Researcher: The target is the acyl-CoA thioesterase-like N-terminal HotDog domain-containing protein from Acinetobacter. Its site sets an exposed strand, which offers backbone hydrogen bonds, beside a largely nonpolar helical surface. How can a 78-residue minibinder satisfy both kinds of chemistry?

The target sequence is: MAFDLKACIDSLQPPAIHTFLGGKIESIQQDEWQAVISYQPRPEFANPMGQLQGGMLCSMLDDAMGLFAMLAQEGAPTVTVMMNISFLRPCQLEQVEVQVSFVRQGRRFSNIEAVAYQHAKAVAKATAAFTPV

The starting binder is: SPFSDGDDDNGPYATVTVVNEYFFDEDGKIASVIATVTVVLHDDGNDKPSVFEREFDWNDPDVDFKYLEFLVEAMKDV

Predicted complex (target, then binder):
Amino acid sequence: MAFDLKACIDSLQPPAIHTFLGGKIESIQQDEWQAVISYQPRPEFANPMGQLQGGMLCSMLDDAMGLFAMLAQEGAPTVTVMMNISFLRPCQLEQVEVQVSFVRQGRRFSNIEAVAYQHAKAVAKATAAFTPV
Amino acid sequence: SPFSDGDDDNGPYATVTVVNEYFFDEDGKIASVIATVTVVLHDDGNDKPSVFEREFDWNDPDVDFKYLEFLVEAMKDV
Repeated sequence: MAFDLKACIDSLQPPAIHTFLGGKIESIQQDEWQAVISYQPRPEFANPMGQLQGGMLCSMLDDAMGLFAMLAQEGAPTVTVMMNISFLRPCQLEQVEVQVSFVRQGRRFSNIEAVAYQHAKAVAKATAAFTPV
Repeated sequence: SPFSDGDDDNGPYATVTVVNEYFFDEDGKIASVIATVTVVLHDDGNDKPSVFEREFDWNDPDVDFKYLEFLVEAMKDV
């Protein structure tokens, strides 16, 4: 029986933080191990300049990668070793599109990459590494 | 200016690193996970970046919101 990424995702109870962040899975491309997750910020997420507060953007990227890490772990026991997020430019208080990809499994590590976009520009980039138990 | 050395990189204005440490019970199941979260603010106008660090326990049922609260406070000016 082939693994169905979308069916697996659809069966998950999203964590409360995902719903609070306004998360929505927009698309899944199983053959390429990619997904697009959008986030709809609330007005309360603004910094004093009216832009999306950096901590909220961080949480969105972490939520997106955590979803994908959970899915990668279903086939075999694995652990997430680290995540790193780099903030590149100010993020506006509007929809954030996060593109998440599972790069590929190497001998020791598997990698998840995520890029947050607004208006086709990367506002933040992230990576996560995990390894078999 | 023709003086491009590929150093137009202002670099990221902030970075967040999460390192997970897994603890296993006698049956080989995950008993706890301690996440160490480090926030570095690079663009704060001086030579020393601001660094905020905190540990979180995944067994804490409120950990997702405590983590978010920490991030919001650490990055409140960005």

Modeller: All structures and binding effects here are computed, with no measurement behind them. At the start, the binder's first strand pairs with the target's strand from Val81 to Phe87. The binder's helix lies across the target's Ala16, Ile17 and Phe20 and the stretch from Gly54 to Cys58.

Researcher: Every substitution is in the binder, and each mutant is built on and compared with the running best. Should I prioritize Leu71Val?

Modeller: Yes, predicted binding rises, and this becomes the running best. Helix position 71 touches the target's Gly55 and Cys58 with either side chain, but now the binder's Val72 also reaches Gly55. Glycine has no side chain, so the shorter valine may let the helix settle closer to the target's backbone.

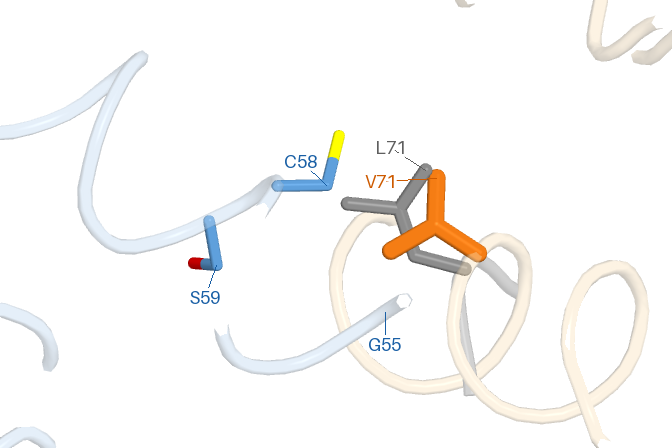
Leu71Val beside the target's Gly55, Cys58 and Ser59, with the old side chain gray, the new one orange and target residues blue. The close-ups each come from a single predicted structure, whose polar contacts are dashed; the text goes by what most predictions agree on, which may be fewer bonds.

Researcher: Does Val18Ile with Tyr67Phe leave binding unchanged?

Modeller: No, predicted binding goes up, and both are carried forward. Strand residue 18 keeps its backbone hydrogen bond and packing with the target's Met83. Helix residue 67 loses its hydrogen bond to the target's Asp62 but still touches it, and adds Cys58. The binder's Asp7 also gains a salt bridge to the target's Arg89. Extra nonpolar contact may help, though neither substitution can be credited alone.

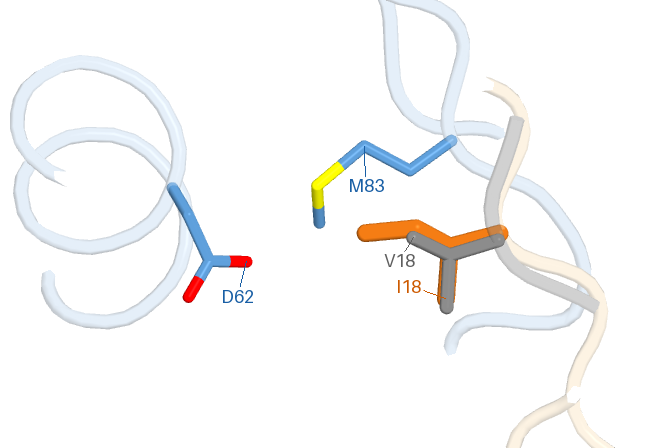
Val18Ile with the target's Met83 and Asp62.

Researcher: Does the reversal Val71Leu bind more or less avidly than the running best?

Modeller: Much less avidly, by prediction. Leucine still meets the target's Gly55 and Cys58, but the binder's Val72 and Met75 lose Gly55, and its Thr17 loses the target's Met82. I infer that the longer side chain props the helix away from the surface.

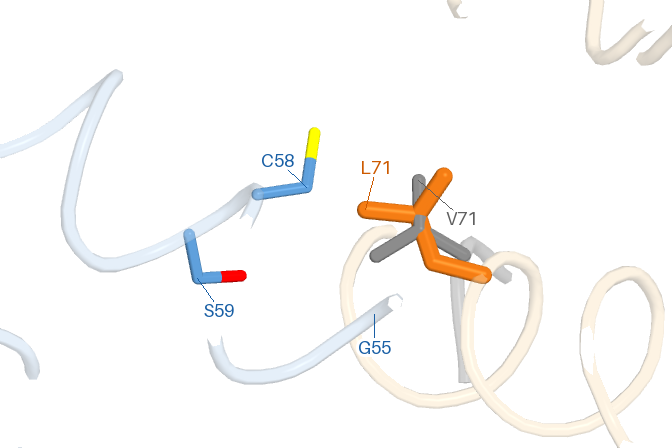
Val71Leu near the target's Gly55, Cys58 and Ser59.

Researcher: Would you label Leu68Ile a gain, a loss or neutral?

Modeller: A large predicted loss. From the binder's helix, Leu68 reaches the target's Ile17, Phe20 and Met56, whereas isoleucine keeps only Met56. The binder's Phe65 also loses the target's Ala16. The two side chains are isomers, but isoleucine branches nearer the backbone, which probably leaves it the wrong shape to span this patch.

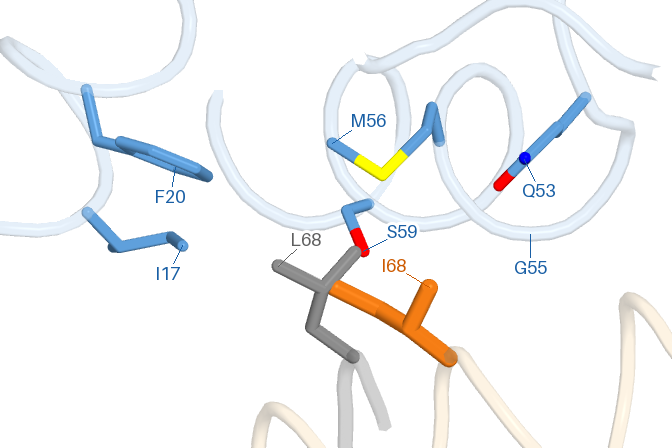
Leu68Ile among target residues including Ile17, Phe20 and Met56.

Researcher: Is Pro12Leu with Tyr13Ile and Phe24Ile worth prioritizing?

Modeller: No, predicted binding falls. Loop residue 12 still touches the target's Ser86. Strand residue 13 keeps its contacts with the target's Phe87, Leu88 and Arg89, but loses tyrosine's hydrogen bond to the Arg89 backbone. Residue 24 gives up a faint contact with the target's Val133. Any of these substitutions could be responsible.

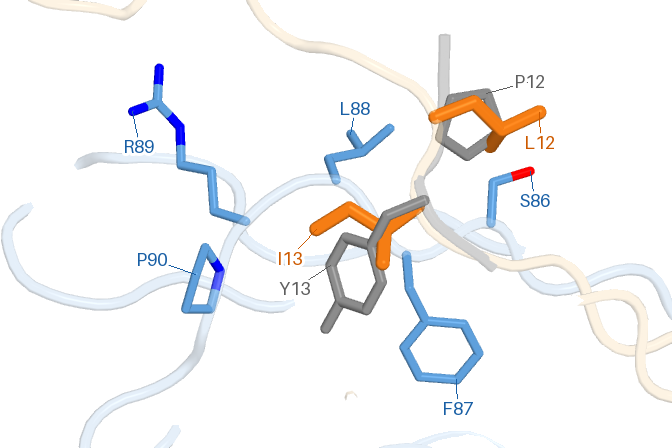
Tyr13Ile and Pro12Leu along the target's Ser86 to Pro90.

Researcher: Does binding stay the same when Val71Leu comes with Asp77Glu?

Modeller: No, it is predicted to drop sharply. Loop residue 77 has no lasting target contact as either acid. Leu71 keeps the target's Gly55 and Cys58, while the binder's Phe67 loses Cys58 and its strand loses contacts with the target's Val81 and Met82. Leucine alone gives a large predicted loss, so it is the likely cause.

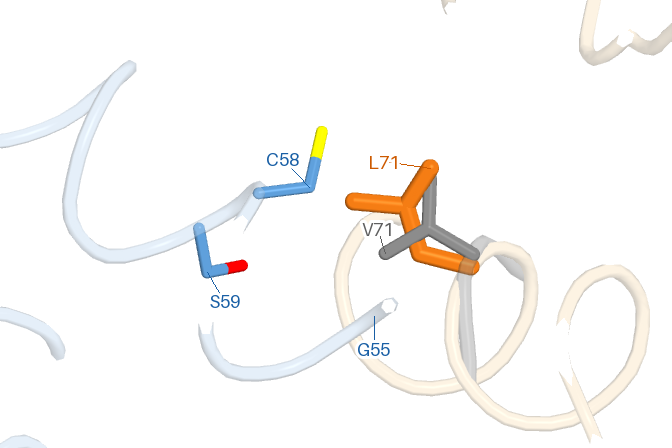
Val71Leu beside the target's Gly55, Cys58 and Ser59.

Researcher: Is Thr38Val with Val40Ile and Val71Leu a more or less avid binder?

Modeller: Far less avid in the prediction. Residues 38 and 40, on the binder's second strand, make no consistent target contact before or after. Leu71 has the same partners as valine, but the binder's Asp7 salt bridge and its contacts with the target's Val81 and Met82 disappear. The other substitutions evidently cannot offset the leucine.

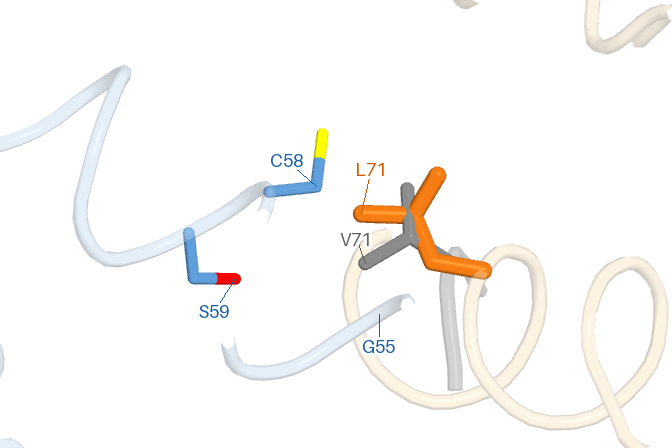
Val71Leu facing the target's Gly55, Cys58 and Ser59.

Researcher: Gain, loss or neutral for Met75Phe?

Modeller: Neutral, as modelled, so methionine stays. Either side chain at this helix position covers the target's Gly54, Gly55 and Phe87. Residue 75 loses a backbone hydrogen bond to the target's Gln53, while the binder's Lys76 gains one. There seems to be room for a flexible chain or a flat ring.

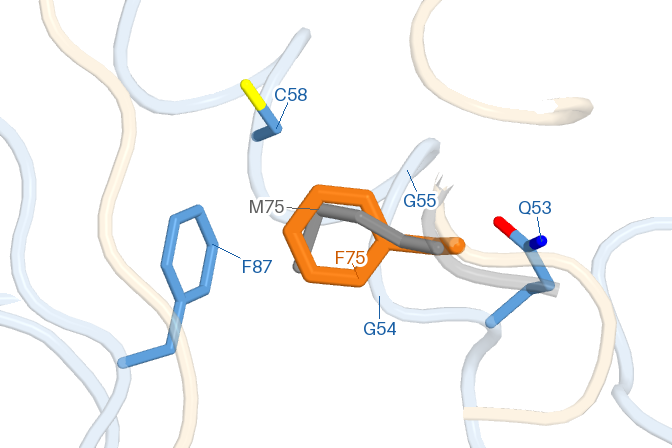
Met75Phe with target residues including Gln53, Gly54, Gly55 and Phe87.

Researcher: Should Ile34Thr with Pro49Val and Phe67Tyr be a priority?

Modeller: Yes, predicted binding improves, making this the running best. Residues 34 and 49, on the binder's second and third strands, have no regular target contact in either form. Residue 67 loses the target's Cys58 and Asp62. Elsewhere, the binder's Tyr13, Ile30 and Trp58 gain the target's Pro90, Val133 and Val79 respectively, while some strand packing is lost. A change in the binder's own fold may contribute, but the contacts do not single out a cause.

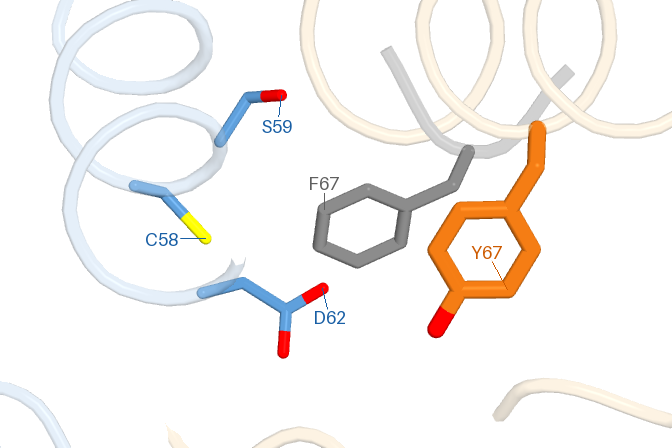
Phe67Tyr near the target's Cys58, Ser59 and Asp62.

Researcher: Is binding unaffected by Pro12Arg with Val16Thr and Phe65Tyr?

Modeller: No, it is expected to weaken. Residue 12 leaves the target's Ser86. Strand residue 16 keeps its backbone bond to the target's Ile85 but loses Phe87, and helix residue 65 loses the target's Ala16, Ile17 and Phe20. The binder's Phe3 moves onto the target's Phe87 and Leu88 as Tyr13 leaves them. Hydroxyls may suit these nonpolar surfaces poorly, although no substitution is isolated.

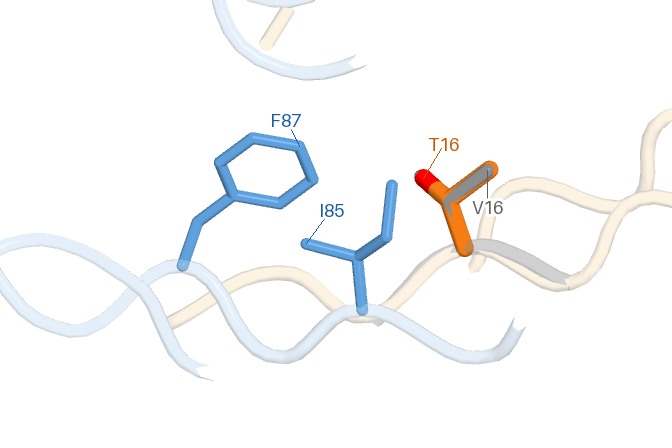
Val16Thr with the target's Ile85 and Phe87.

Researcher: Does Thr17Ser make binding more or less avid?

Modeller: Predicted avidity is about equal, and threonine stays. Both residues hydrogen-bond from the binder's strand to the target's Asn84. Serine keeps the hydroxyl, so threonine's extra methyl appears dispensable.

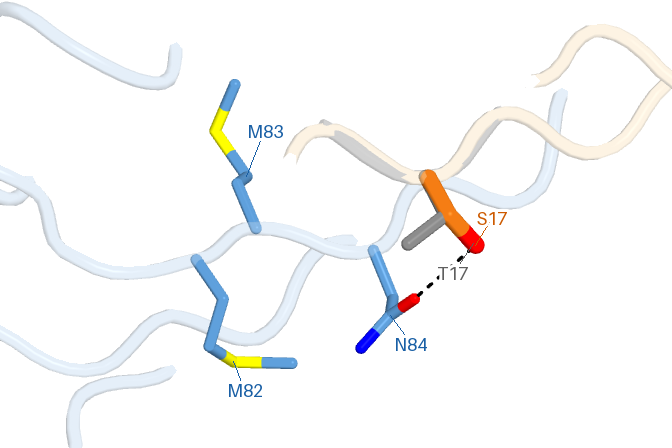
Thr17Ser beside the target's Met82, Met83 and Asn84.

Researcher: How would you label Ile18Val with Thr34Ile and Lys76Pro?

Modeller: Neutral in the prediction, so none is kept. Residue 18 retains its backbone bond to the target's Met83, while residue 34 and loop residue 76 stay out of steady contact. This undoes two earlier substitutions at little apparent cost, which cautions against crediting Ile18 or Thr34 for the earlier gains.

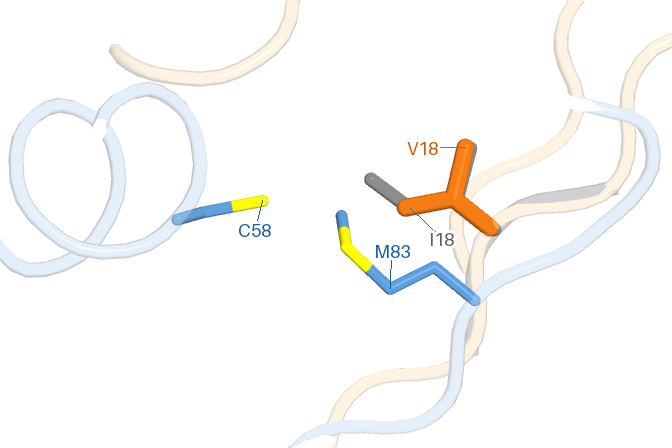
Ile18Val with the target's Cys58 and Met83.

Researcher: Should I put Asn20Phe ahead of the running best?

Modeller: There is no particular reason to, as predicted binding hardly moves. This strand residue trades a hydrogen bond to the target's Thr80 backbone for ring contact with Thr80 and Val81, and keeps its backbone pairing with Val81. The new packing may roughly repay the lost bond.

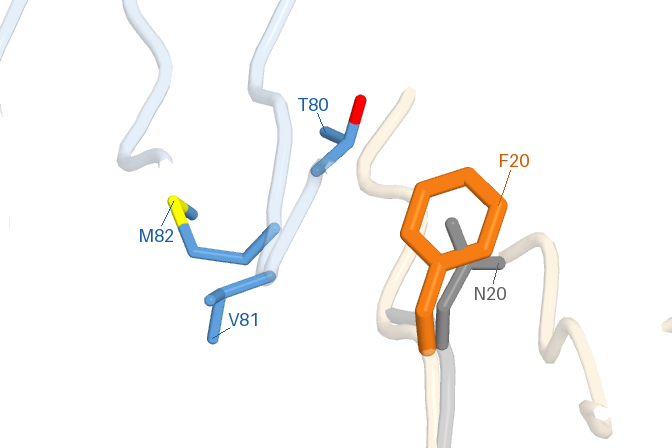
Asn20Phe along the target's Thr80, Val81 and Met82.

Researcher: Does Pro12Trp with Val72Ala and Met75Phe leave binding where it is?

Modeller: No, predicted binding falls steeply, and the binder shifts position. Residue 12 moves from the target's Ser86 to pair with Phe87, which the binder's Tyr13 loses, and the strand pairing slips by two residues. Helix residue 72 loses the target's Gly55 and Met56, making a backbone bond to Gln53 instead. Phe75 keeps methionine's partners and is neutral alone in the earlier mutant, so suspicion falls on Trp12, Ala72 or the combination.

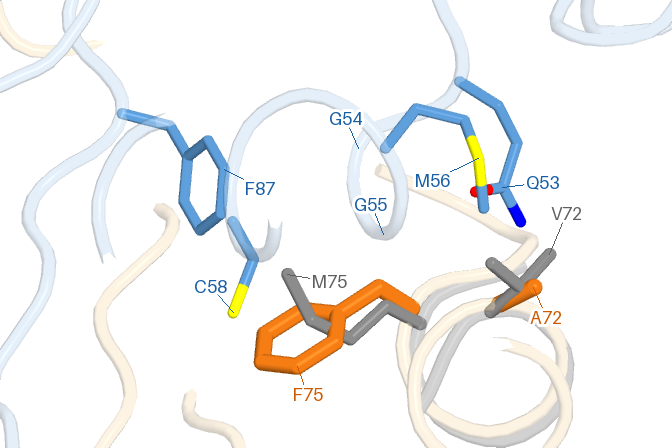
Met75Phe and Val72Ala with target residues including Gly55, Met56 and Phe87.

Researcher: More or less avid with Tyr13Gly and Ile18Val?

Modeller: About equally avid, by prediction, so neither is kept. Glycine gives up the ring's contacts with the target's Phe87 through Pro90 but preserves the backbone bond to Phe87. Val18 still pairs with the target's Met83 and now nestles against it. This suggests that backbone pairing matters more than the ring at 13, and weakens the case for blaming the earlier Tyr13Ile alone.

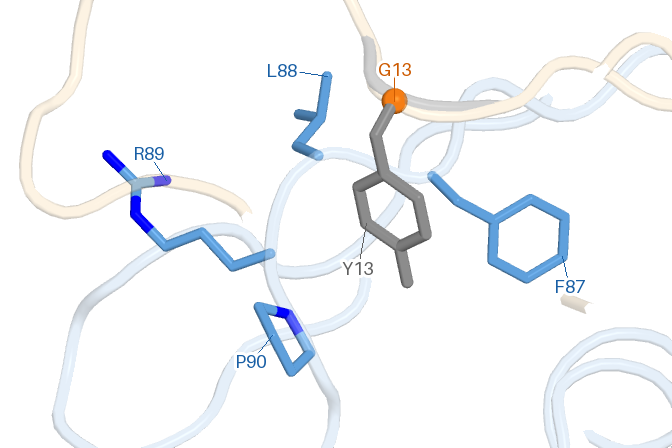
Tyr13Gly beside the target's Phe87, Leu88, Arg89 and Pro90.

Researcher: Is Asp7Trp with Val16Phe a gain, a loss or neutral?

Modeller: Computed binding is neutral, and the running best stands. Loop residue 7 exchanges its salt bridge with the target's Arg89 for contact with Leu88. Residue 16 keeps its backbone bond to the target's Ile85, while its side chain moves from Phe87 to Cys58, Met83 and Ile85. A larger nonpolar group seems to fit, though opposing effects could cancel.

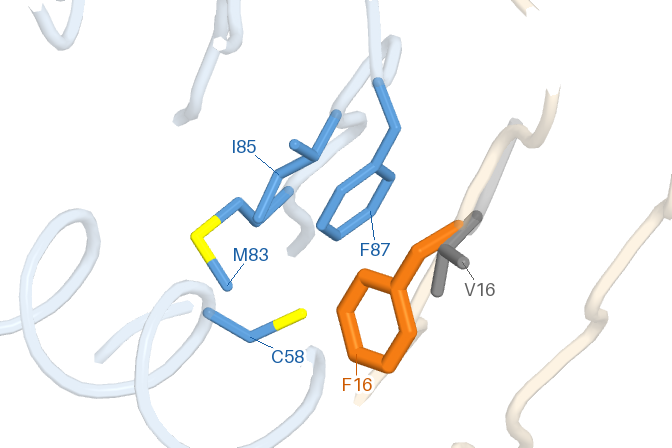
Val16Phe among the target's Cys58, Met83, Ile85 and Phe87.

Researcher: Would you prioritize Asp5Asn with Asp7Asn?

Modeller: Not especially, since predicted binding is essentially unchanged. Loop residue 5 has no persistent target contact either way. Asn7 replaces the salt bridge to the target's Arg89 with a hydrogen bond to the Leu88 backbone. That salt bridge again looks replaceable, perhaps because water competes for charges on a loop.

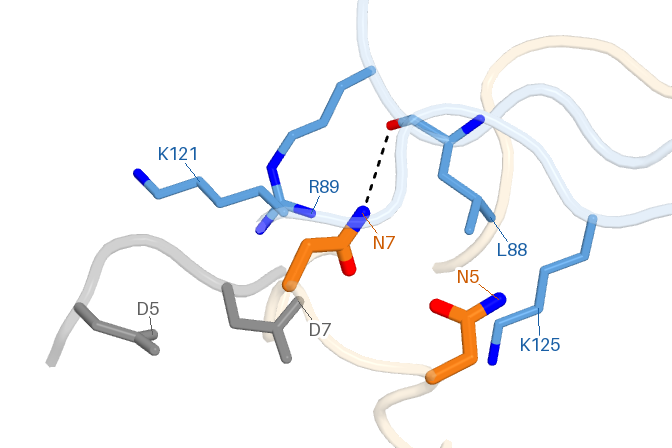
Asp7Asn and Asp5Asn with target residues including Leu88 and Arg89.

Researcher: Does Val78Leu leave binding unchanged?

Modeller: Yes, near enough, in the prediction, so valine stays. The binder's terminal residue keeps touching the target's Phe87, but gives up its packing and backbone bond with Gly54 and gains a backbone bond to Asn47. A chain end can probably rearrange at little cost.

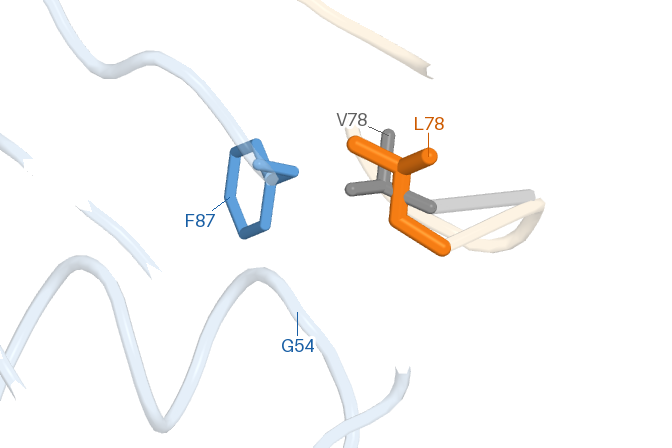
Val78Leu near the target's Gly54 and Phe87.

Researcher: Which design is best overall?

Modeller: The one carrying Val18Ile, Ile34Thr, Pro49Val and Leu71Val, with residue 67 back at tyrosine. It is predicted to bind far better than the start, and its interface is modelled with confidence.

Its sequence is: SPFSDGDDDNGPYATVTIVNEYFFDEDGKIASVTATVTVVLHDDGNDKVSVFEREFDWNDPDVDFKYLEFVVEAMKDV

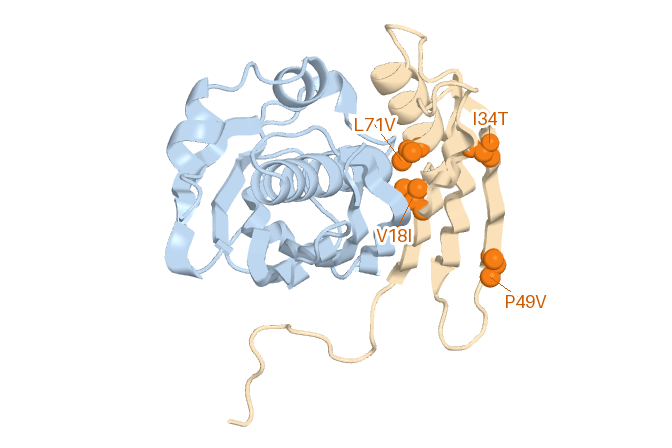
The final complex, with the target pale blue, the binder pale orange and side chains that differ from the start as orange spheres.

Researcher: So what does this target want from a binder?

Modeller: The predictions favor a strand paired in register, with binder residues 13 and 14 bonded to the target's Phe87, 16 to Ile85, 18 to Met83 and 20 to Val81. Its side chains have latitude: valine or phenylalanine at 16, threonine or serine at 17, valine or isoleucine at 18, and asparagine or phenylalanine at 20. The charge at binder position 7 appears optional.

The binder's helix looks more demanding. The predictions favor compact valine at 71 over the target's Gly55 and Cys58, leucine at 68 spanning Ile17, Phe20 and Met56, and methionine or phenylalanine at 75 against Phe87. They argue most clearly against leucine at 71 and isoleucine at 68. Less certainly, because the evidence comes from combined substitutions, they favor keeping the binder's Pro12, Phe65 and Val72 and avoiding hydroxyls at 16 and 65.